Designing an antibody Fv against a Flavobacterium DUF5619 protein

The starting design is an antibody Fv set against a DUF5619 domain-containing protein from Flavobacterium. All structures and binding effects here are computed estimates that only experiments could confirm.

Target sequence: MKYTEEQILAKAKKVMKDVKGKFYSEDCVEGALYQKADKIISGKNKNKIMPTWNVSIKAIFNNIDILTISDETGEPLFYMNFNTLFFDIEKDERGYFRVGLPRD

Starting design: VH: QVQLQESGPGLVKPSQTLSLSCTVSGGSSSISKSYWSWIRQYPGKGLEWIGYISYSGDTYYNPSLKSRITISQHTSENQFSLKLNSVTVADTAVYYCARIPDNSSPKTGDLIWGQGTMVTVSS VL: QSVLTQPPSASGSPGQSVTISCTGTSSDVGGGFVVSWYQHHPGKAPKLIISENNKRPSGVPDRFSGSKSGNTASLTVSGLQAEDEAEYYCSSIIDDRRLVFGGGTKLTVL

The two are predicted to dock like this:
Amino acid sequence: MKYTEEQILAKAKKVMKDVKGKFYSEDCVEGALYQKADKIISGKNKNKIMPTWNVSIKAIFNNIDILTISDETGEPLFYMNFNTLFFDIEKDERGYFRVGLPRD
Amino acid sequence: QVQLQESGPGLVKPSQTLSLSCTVSGGSSSISKSYWSWIRQYPGKGLEWIGYISYSGDTYYNPSLKSRITISQHTSENQFSLKLNSVTVADTAVYYCARIPDNSSPKTGDLIWGQGTMVTVSS
Amino acid sequence: QSVLTQPPSASGSPGQSVTISCTGTSSDVGGGFVVSWYQHHPGKAPKLIISENNKRPSGVPDRFSGSKSGNTASLTVSGLQAEDEAEYYCSSIIDDRRLVFGGGTKLTVL
């Protein structure tokens, strides 16, 4: 593991604050699970095997979304909502965002 | 089976606060994870979701109404409530309370509705 | 203003089929979010008739069916009966943000 769980949870909170905007909840980041050999299922890294952290995110009605963060870079890769839709995560001068979704 | 019954005044004057209660009765154990919602239906228009309160007290409001809404739970009385401040004629609607059960994963936001109560805002 | 667009009315004769559309955008219905349908008879509580695009809850007649393609969800009522005269609303969660409804469709059985 290149990053600690504490570092990953701190990054996840930053990502979620940017992504959710006015819908952000301070307690939405629930925990992180390390995977040494995760087969990536979305985005530019699709089908690569890499170490990741899967961060559980509390969604509306206490559904669970998953934020995947690379253990190689400490950067978010993509977001899976509770309906199993995948959104790549990118960053610009305003912060992190889910590709294809409106920004607050 | 959980049953929901709305109560409150049928007539409210403009600029006043609309106050409604929803009494929750019946049901099995584990309703503590339910989400308690308010929805309204305008005359000649569709439905508008107002917001919810979870059993733990977390609230979430429709941004279009957020500045005027308070949803509260009164657990000892098996009730939850809606206050809508500074009403106008545009707030005339049938108001429903509803339950979102915590008996599936993922939760789709599917509603179990009360009967509704008509609220008219008029001088 | 409704994010989900429904025709304001639909009609059919007893025994026929009627399809009611619910159109969103690629960021909601077309983005793979699930759609629910409610039947509302005046003076009664609205009733869930379709969940998760095409699933019928227990007690809902099999003449009610749902589907979703692209940006449009559809409710089909086959074998129309007088009791099917009601208002019909589609509903969805937009990107885990909030619950929204279509504008409603008044179904008349002729």

Numbering is sequential along each chain. Binder residues are marked VH or VL, and all others belong to the target. At the start, VH Tyr35, Tyr52, Ile100 and Lys107 gather around the target's Phe61, a loop residue. From CDR-L3, VL Ile93 lies against target Ile60, Phe61 and Phe82, while VL Asp95 and Asp96 form salt bridges to target Arg98, with VL Asp96 also reaching target Lys20. The starting design is the first running best.

1. Does swapping VH lysine 107 to histidine and VL aspartate 96 to lysine sacrifice binding strength? Prediction: Yes, a great deal. VH Lys107, in CDR-H3, had rested on target Phe61 and made a backbone hydrogen bond to Asn63. VL Lys96 puts a positive charge where aspartate paired with target Lys20 and Arg98, so repulsion is plausible. The variant has no reliable pose, however, and neither swap can be singled out.

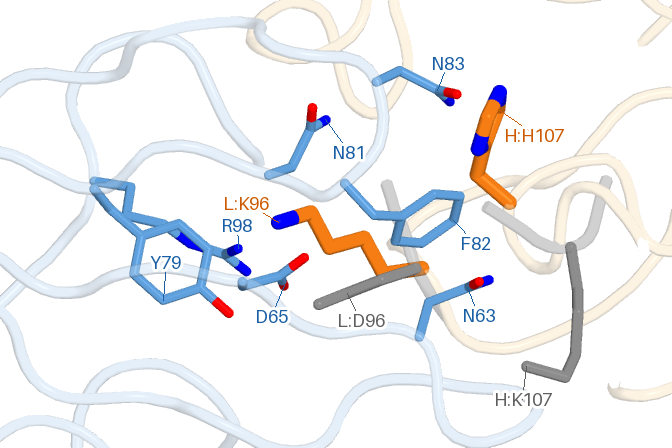
VL aspartate 96 to lysine and VH lysine 107 to histidine, overlaid on the earlier pose near target Asn63, Asp65 and Arg98, with old side chains gray, new ones orange and target residues blue. Each close-up shows one of several predicted models, with close polar atoms joined by dashes; a bond that most other predictions lack is treated as absent in the text.

2. How does swapping VH lysine 107 to glutamate and VL aspartate 96 to proline alter recognition of the target? Prediction: Recognition worsens sharply. Again no dependable pose emerges. Glutamate reverses the charge beside target Phe61, while proline removes the acid facing Lys20 and Arg98 and restricts the CDR-L3 backbone. Either could be responsible.

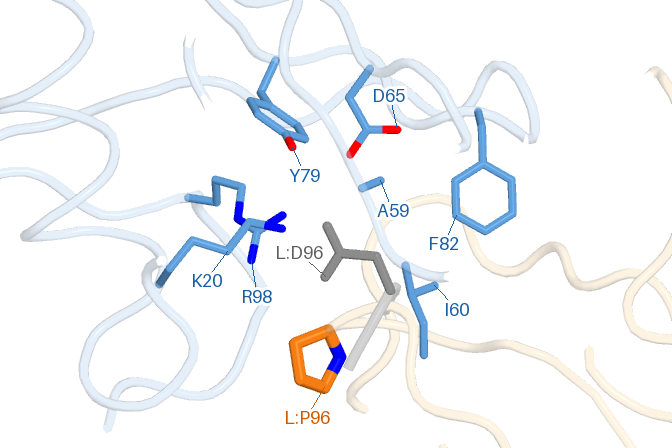
VL aspartate 96 to proline, overlaid on the earlier pose near target Lys20, Ile60, Asp65 and Arg98.

3. If we swap VH tyrosine 35 to glutamine and VL glycine 32 to valine, does the binder hold on any differently? Prediction: Yes, it loses hold. VH Tyr35, in CDR-H1, had lain against target Phe61 and Asn62 and hydrogen-bonded to both. VL Gly32 only grazed target Asn83 and Leu85. Losing the ring or stiffening CDR-L1 may hurt, but the new pose is too uncertain to tell.

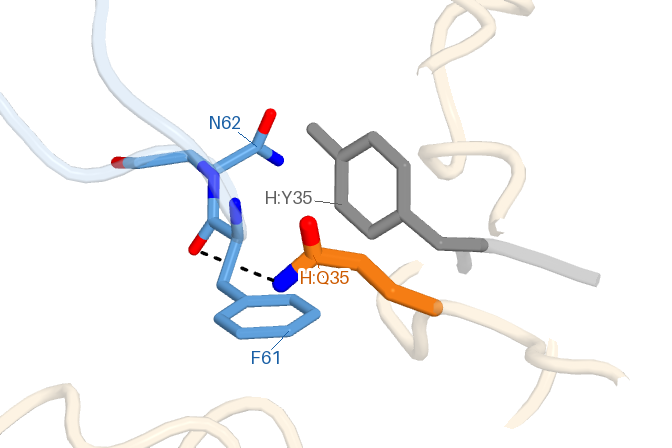
VH tyrosine 35 to glutamine, with target Phe61 and Asn62.

4. Does swapping VL isoleucine 94 to phenylalanine and VL arginine 98 to leucine sacrifice binding strength? Prediction: No, strength improves. Neither old CDR-L3 residue did much at the interface, whereas both new ones settle against target Phe23. Covering that ring with nonpolar side chains probably helps. CDR-L1 also gains hydrogen bonds to target Asn81 and Gly100, although VL Asp96 gives up its salt bridges and VL Ile93 leaves target Phe82. This design becomes the running best.

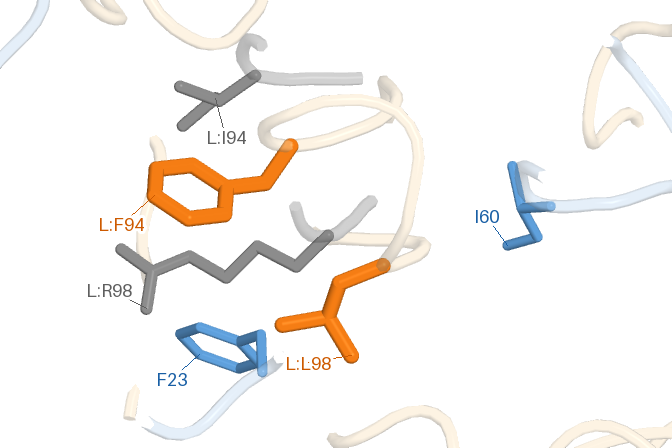
VL isoleucine 94 to phenylalanine and VL arginine 98 to leucine, with target Phe23 and Ile60.

5. How does swapping VH isoleucine 100 to phenylalanine and VL serine 27 to leucine alter recognition? Prediction: Recognition is essentially unchanged. VH Phe100 meets target Phe61 as isoleucine did. VL Leu27, in CDR-L1, rests on target Leu101 and Pro102, which serine only brushed. Hydrogen bonds to target Phe61, Asn81 and Gly100 disappear, perhaps cancelling the added nonpolar contact. The running best remains design 4.

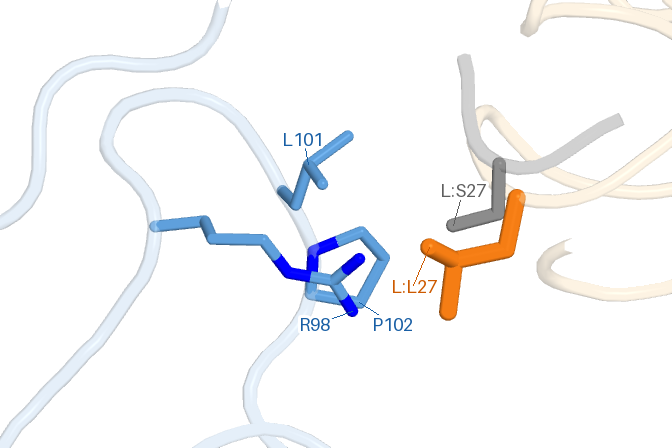
VL serine 27 to leucine, with target Arg98, Leu101 and Pro102.

6. If we swap VL phenylalanine 33 to histidine and VL arginine 97 to valine, does the binder hold on any differently? Prediction: Yes, it loses much of its hold. VL Phe33 had covered target Phe82 and Asn83, but histidine lies against Leu85 instead. VL Val97 keeps arginine's contact with target Phe23 and misses Lys20. The pose shifts, and VH Tyr52 loses its hydrogen bond to the target's Phe61 backbone. A smaller, more polar ring may suit Phe82 poorly, though the swaps are not tested apart.

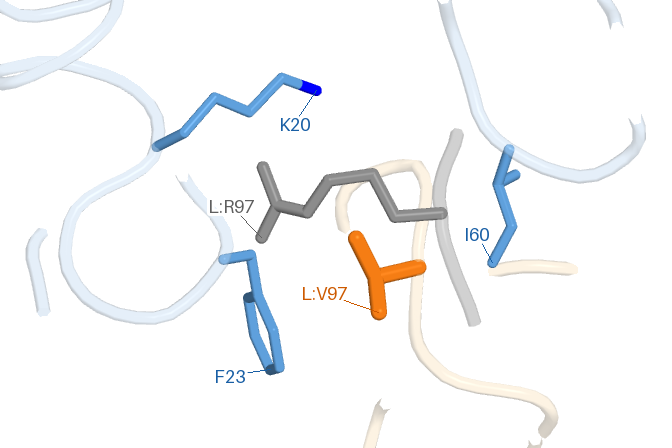
VL arginine 97 to valine, with target Lys20, Phe23 and Ile60.

7. Does swapping VH tyrosine 60 to proline and VL aspartate 95 to threonine sacrifice binding strength? Prediction: Yes, heavily. In CDR-H2, proline abandons tyrosine's contact with target Ile60, and VH Trp49 loses that residue too. VL Thr95 keeps a backbone hydrogen bond to target Lys20 but cannot replace aspartate's salt bridges to Lys20 and Arg98. New bridges from VH Asp58 to target Lys58 and from VL Asp96 to target Arg98 apparently fail to compensate.

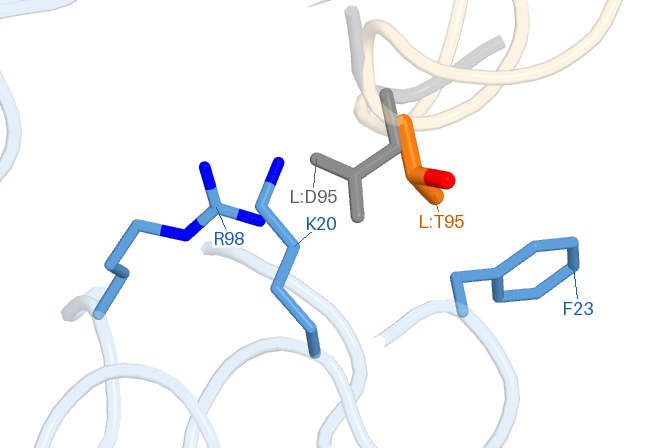
VL aspartate 95 to threonine, with target Lys20, Phe23 and Arg98.

8. How does swapping VL phenylalanine 33 to tyrosine, VL aspartate 95 to tyrosine and VL leucine 99 to serine alter recognition? Prediction: Recognition worsens greatly. No trustworthy pose is found. VL Phe33 had sat on target Phe82 and Asn83, and VL Leu99 only skimmed Ile60. As in design 7, the acid facing target Lys20 and Arg98 is gone, making VL position 95 a reasonable but unproven suspect.

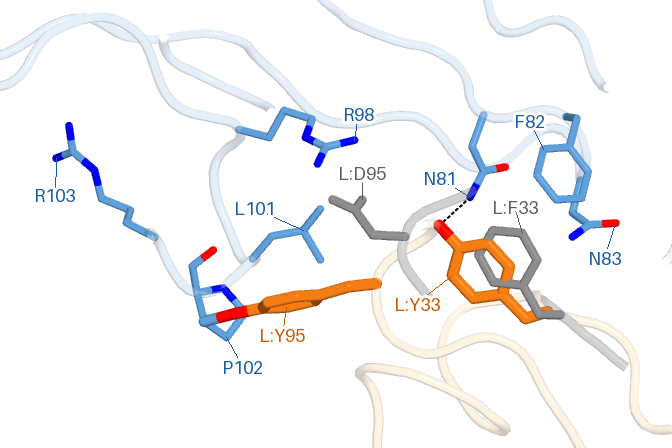
VL aspartate 95 to tyrosine and VL phenylalanine 33 to tyrosine, with target residues including Phe82, Asn83 and Arg98.

9. If we swap VL isoleucine 93 to valine and VL leucine 98 to phenylalanine, does the binder hold on any differently? Prediction: Yes, its hold is far weaker. Valine, one carbon shorter, hardly reaches target Ile60 and Phe61, and VH Trp49 also leaves Ile60. VL Phe98 still meets target Phe23, and VL Leu99 gains Phe61. A looser fit around Ile60 and Phe61 may explain the loss, though the bulkier ring could contribute.

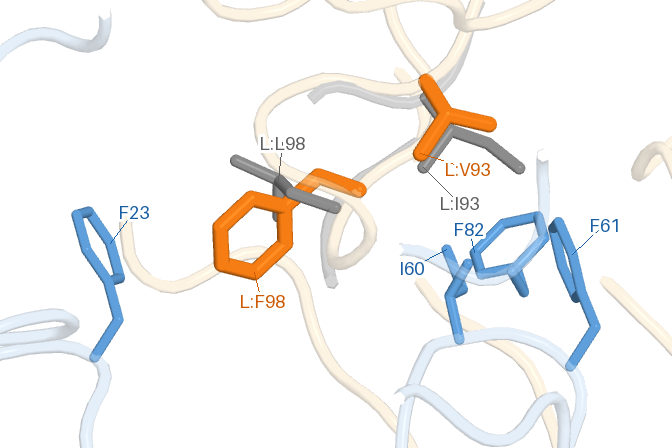
VL isoleucine 93 to valine and VL leucine 98 to phenylalanine, with target Phe23, Ile60, Phe61 and Phe82.

10. Does swapping VH isoleucine 100 to phenylalanine, VH lysine 107 to phenylalanine and VL arginine 97 to serine sacrifice binding strength? Prediction: No, strength improves. Both new CDR-H3 rings lie against target Phe61, as their predecessors did. VL Ser97 hydrogen-bonds to target Lys20, where arginine had pressed against Lys20 and Phe23. VH Tyr60 gains target Lys58, and VL Asp96 gains Asn81. Removing a positive charge beside Lys20 could help, as could the aromatic contacts. All three swaps enter the running best.

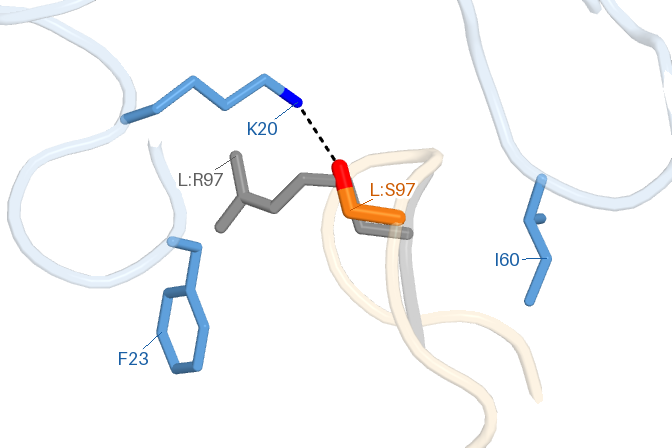
VL arginine 97 to serine, with target Lys20, Phe23 and Ile60.

11. How does swapping VL serine 27 to leucine and VL asparagine 54 to serine alter recognition? Prediction: Recognition improves. Leucine again covers target Leu101 and Pro102, at the cost of CDR-L1 contacts with Gly100 and Asn83. VL position 54, in CDR-L2, has no lasting target contact with either side chain. Leucine is the visible candidate, but design 5 included it without a gain, so credit is uncertain. This design becomes the running best.

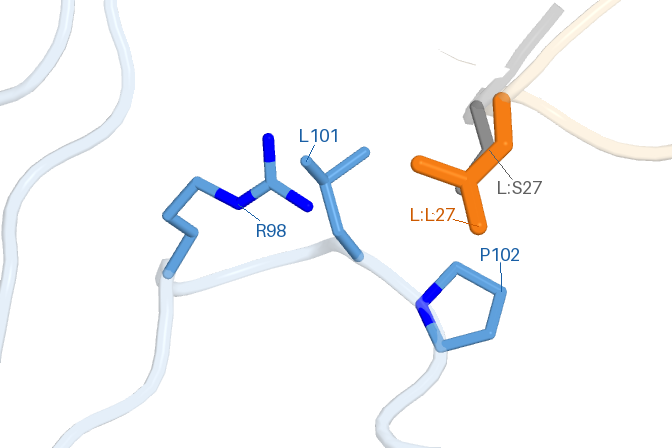
VL serine 27 to leucine, with target Arg98, Leu101 and Pro102.

12. If we swap VH tyrosine 52 to isoleucine, VL leucine 27 to asparagine and VL phenylalanine 94 to aspartate, does the binder hold on any differently? Prediction: Yes, it loses hold badly. The pose cannot be placed with confidence. Isoleucine lacks the hydroxyl that lets VH Tyr52 bond to the target's Phe61 backbone. The VL swaps put polar groups where nonpolar ones covered target Leu101, Pro102 and Phe23. Any of these mismatches might contribute.

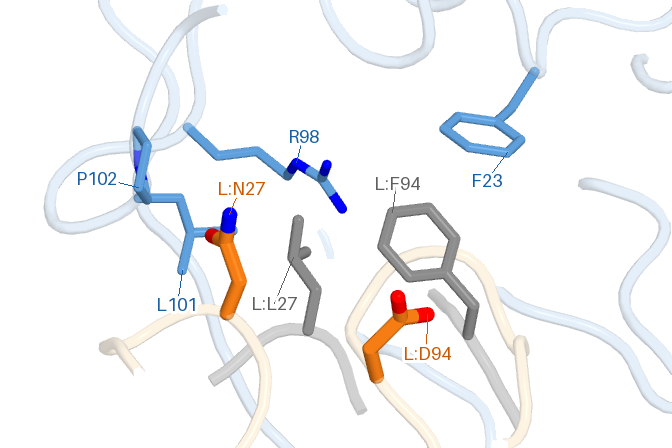
VL leucine 27 to asparagine and VL phenylalanine 94 to aspartate, with target Phe23, Arg98, Leu101 and Pro102.

13. Does swapping VH serine 104 to glutamate and VL phenylalanine 33 to tyrosine sacrifice binding strength? Prediction: No, strength improves. VL Tyr33 rests on target Phe82 just as phenylalanine did, and VH position 104, in CDR-H3, makes no consistent target contact before or after. The contacts do not explain the gain, though it suggests that tyrosine alone did not sink design 8. Both swaps join the running best.

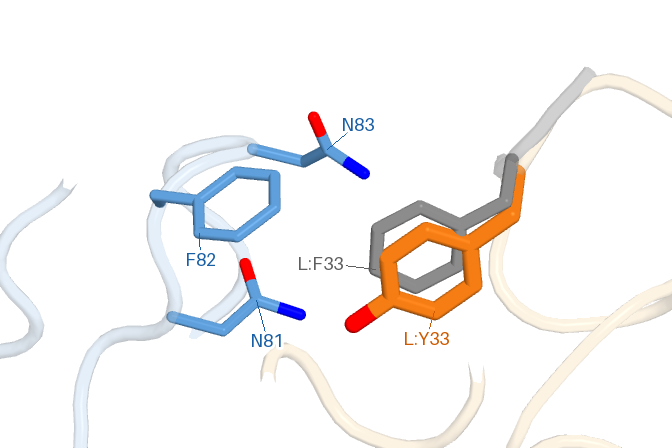
VL phenylalanine 33 to tyrosine, with target Asn81, Phe82 and Asn83.

14. How does swapping VH phenylalanine 107 to lysine and VL leucine 27 to serine alter recognition? Prediction: Recognition is about the same. These reversions drop the VH 107 contact with target Phe61 and most of the VL 27 contact with Leu101 and Pro102. In exchange, VL Ser26 regains its hydrogen bond to the target's Gly100 backbone, and VL Leu99 meets Ile60. Neither large side chain seems indispensable. The running best remains design 13.

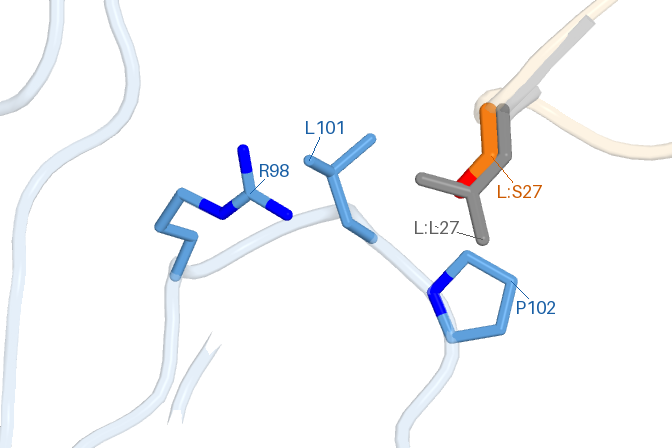
VL leucine 27 to serine, with target Arg98, Leu101 and Pro102.

15. If we swap VH tyrosine 52 to tryptophan and VH phenylalanine 107 to tyrosine, does the binder hold on any differently? Prediction: Yes, it loses hold. VH Trp52 touches target Phe61 and Asn62 but lacks tyrosine's hydrogen bond to the Phe61 backbone. VH Tyr107 scarcely meets Phe61, and VH Tyr60 loses its bond to the target's Ile60 backbone. Since design 14 tolerates losing the VH 107 contact, the missing hydrogen bonds are the likelier cause.

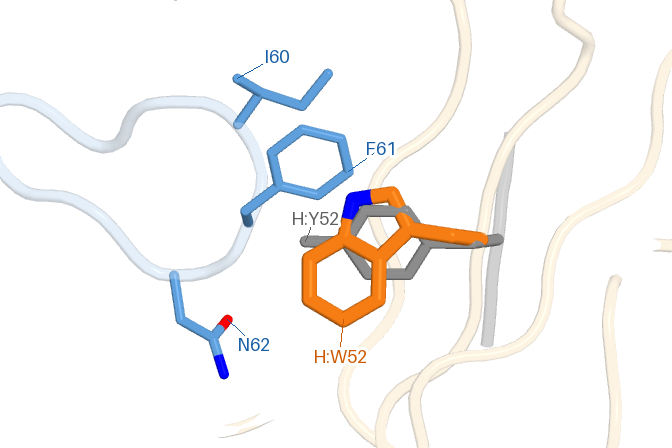
VH tyrosine 52 to tryptophan, with target Ile60, Phe61 and Asn62.

16. Does swapping VL leucine 27 to valine, VL aspartate 96 to glutamate and VL serine 97 to threonine sacrifice binding strength? Prediction: Yes, by a wide margin. VL Val27 still covers target Leu101 and Pro102. VL Glu96 gains a salt bridge to target Lys20 and trades a hydrogen bond to the Phe82 backbone for one to Asn81. VL Thr97 touches target Lys20 without serine's hydrogen bond, and VH Tyr60 loses its bond to Ile60. The contacts only partly explain so large a loss, but this site may have little room for extra carbons.

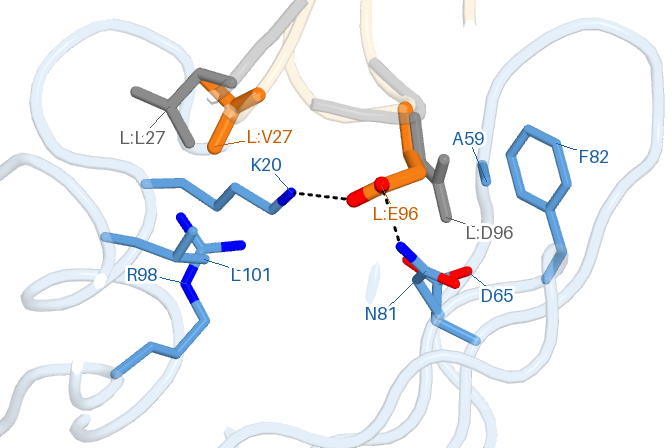
VL aspartate 96 to glutamate and VL leucine 27 to valine, with target residues including Lys20, Asn81, Phe82 and Leu101.

Design 13 is the best overall, with a confidently modelled interface and far better predicted binding than the start. It carries VH Phe100, Glu104 and Phe107, and VL Leu27, Tyr33, Ser54, Phe94, Ser97 and Leu98.

Final design: VH: QVQLQESGPGLVKPSQTLSLSCTVSGGSSSISKSYWSWIRQYPGKGLEWIGYISYSGDTYYNPSLKSRITISQHTSENQFSLKLNSVTVADTAVYYCARFPDNESPFTGDLIWGQGTMVTVSS VL: QSVLTQPPSASGSPGQSVTISCTGTSLDVGGGYVVSWYQHHPGKAPKLIISENSKRPSGVPDRFSGSKSGNTASLTVSGLQAEDEAEYYCSSIFDDSLLVFGGGTKLTVL

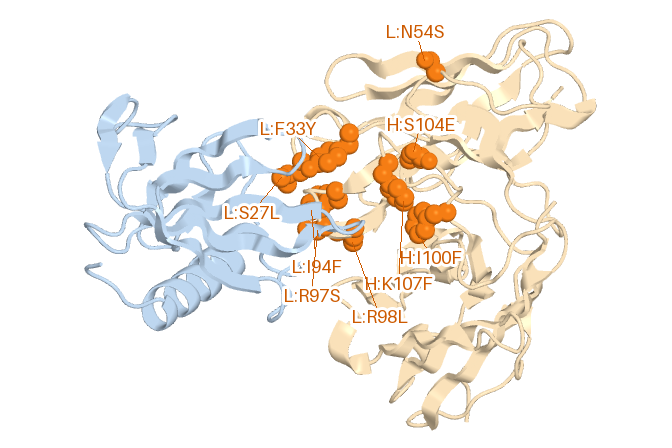
The final complex, with the target pale blue, the binder pale orange and side chains that differ from the start as orange spheres.

The predictions favor nonpolar cover for the target's exposed hydrophobic residues. Target Phe61 is met by VH Tyr52, VH Phe100 and VL Ile93, Ile60 by VH Trp49 and Tyr60, Phe23 by VL Phe94 and Leu98, and Phe82 by an aromatic at VL 33. VH Phe107 and VL Leu27 add contact but appear more negotiable.

They also favor well-placed polar groups: tyrosines at VH 35, 52 and 60 that hydrogen-bond along the target's Ile60 to Asn62 stretch, VL Asp95 facing target Lys20 and Arg98, VL Asp96 against the Ile60 and Phe82 backbones, and a small hydrogen-bonding serine at VL 97. Because every swap comes with others, these preferences remain inferences. The changes to avoid, by these predictions, are replacing either aspartate or those VH tyrosines, shortening VL Ile93, and putting a charge against target Phe23.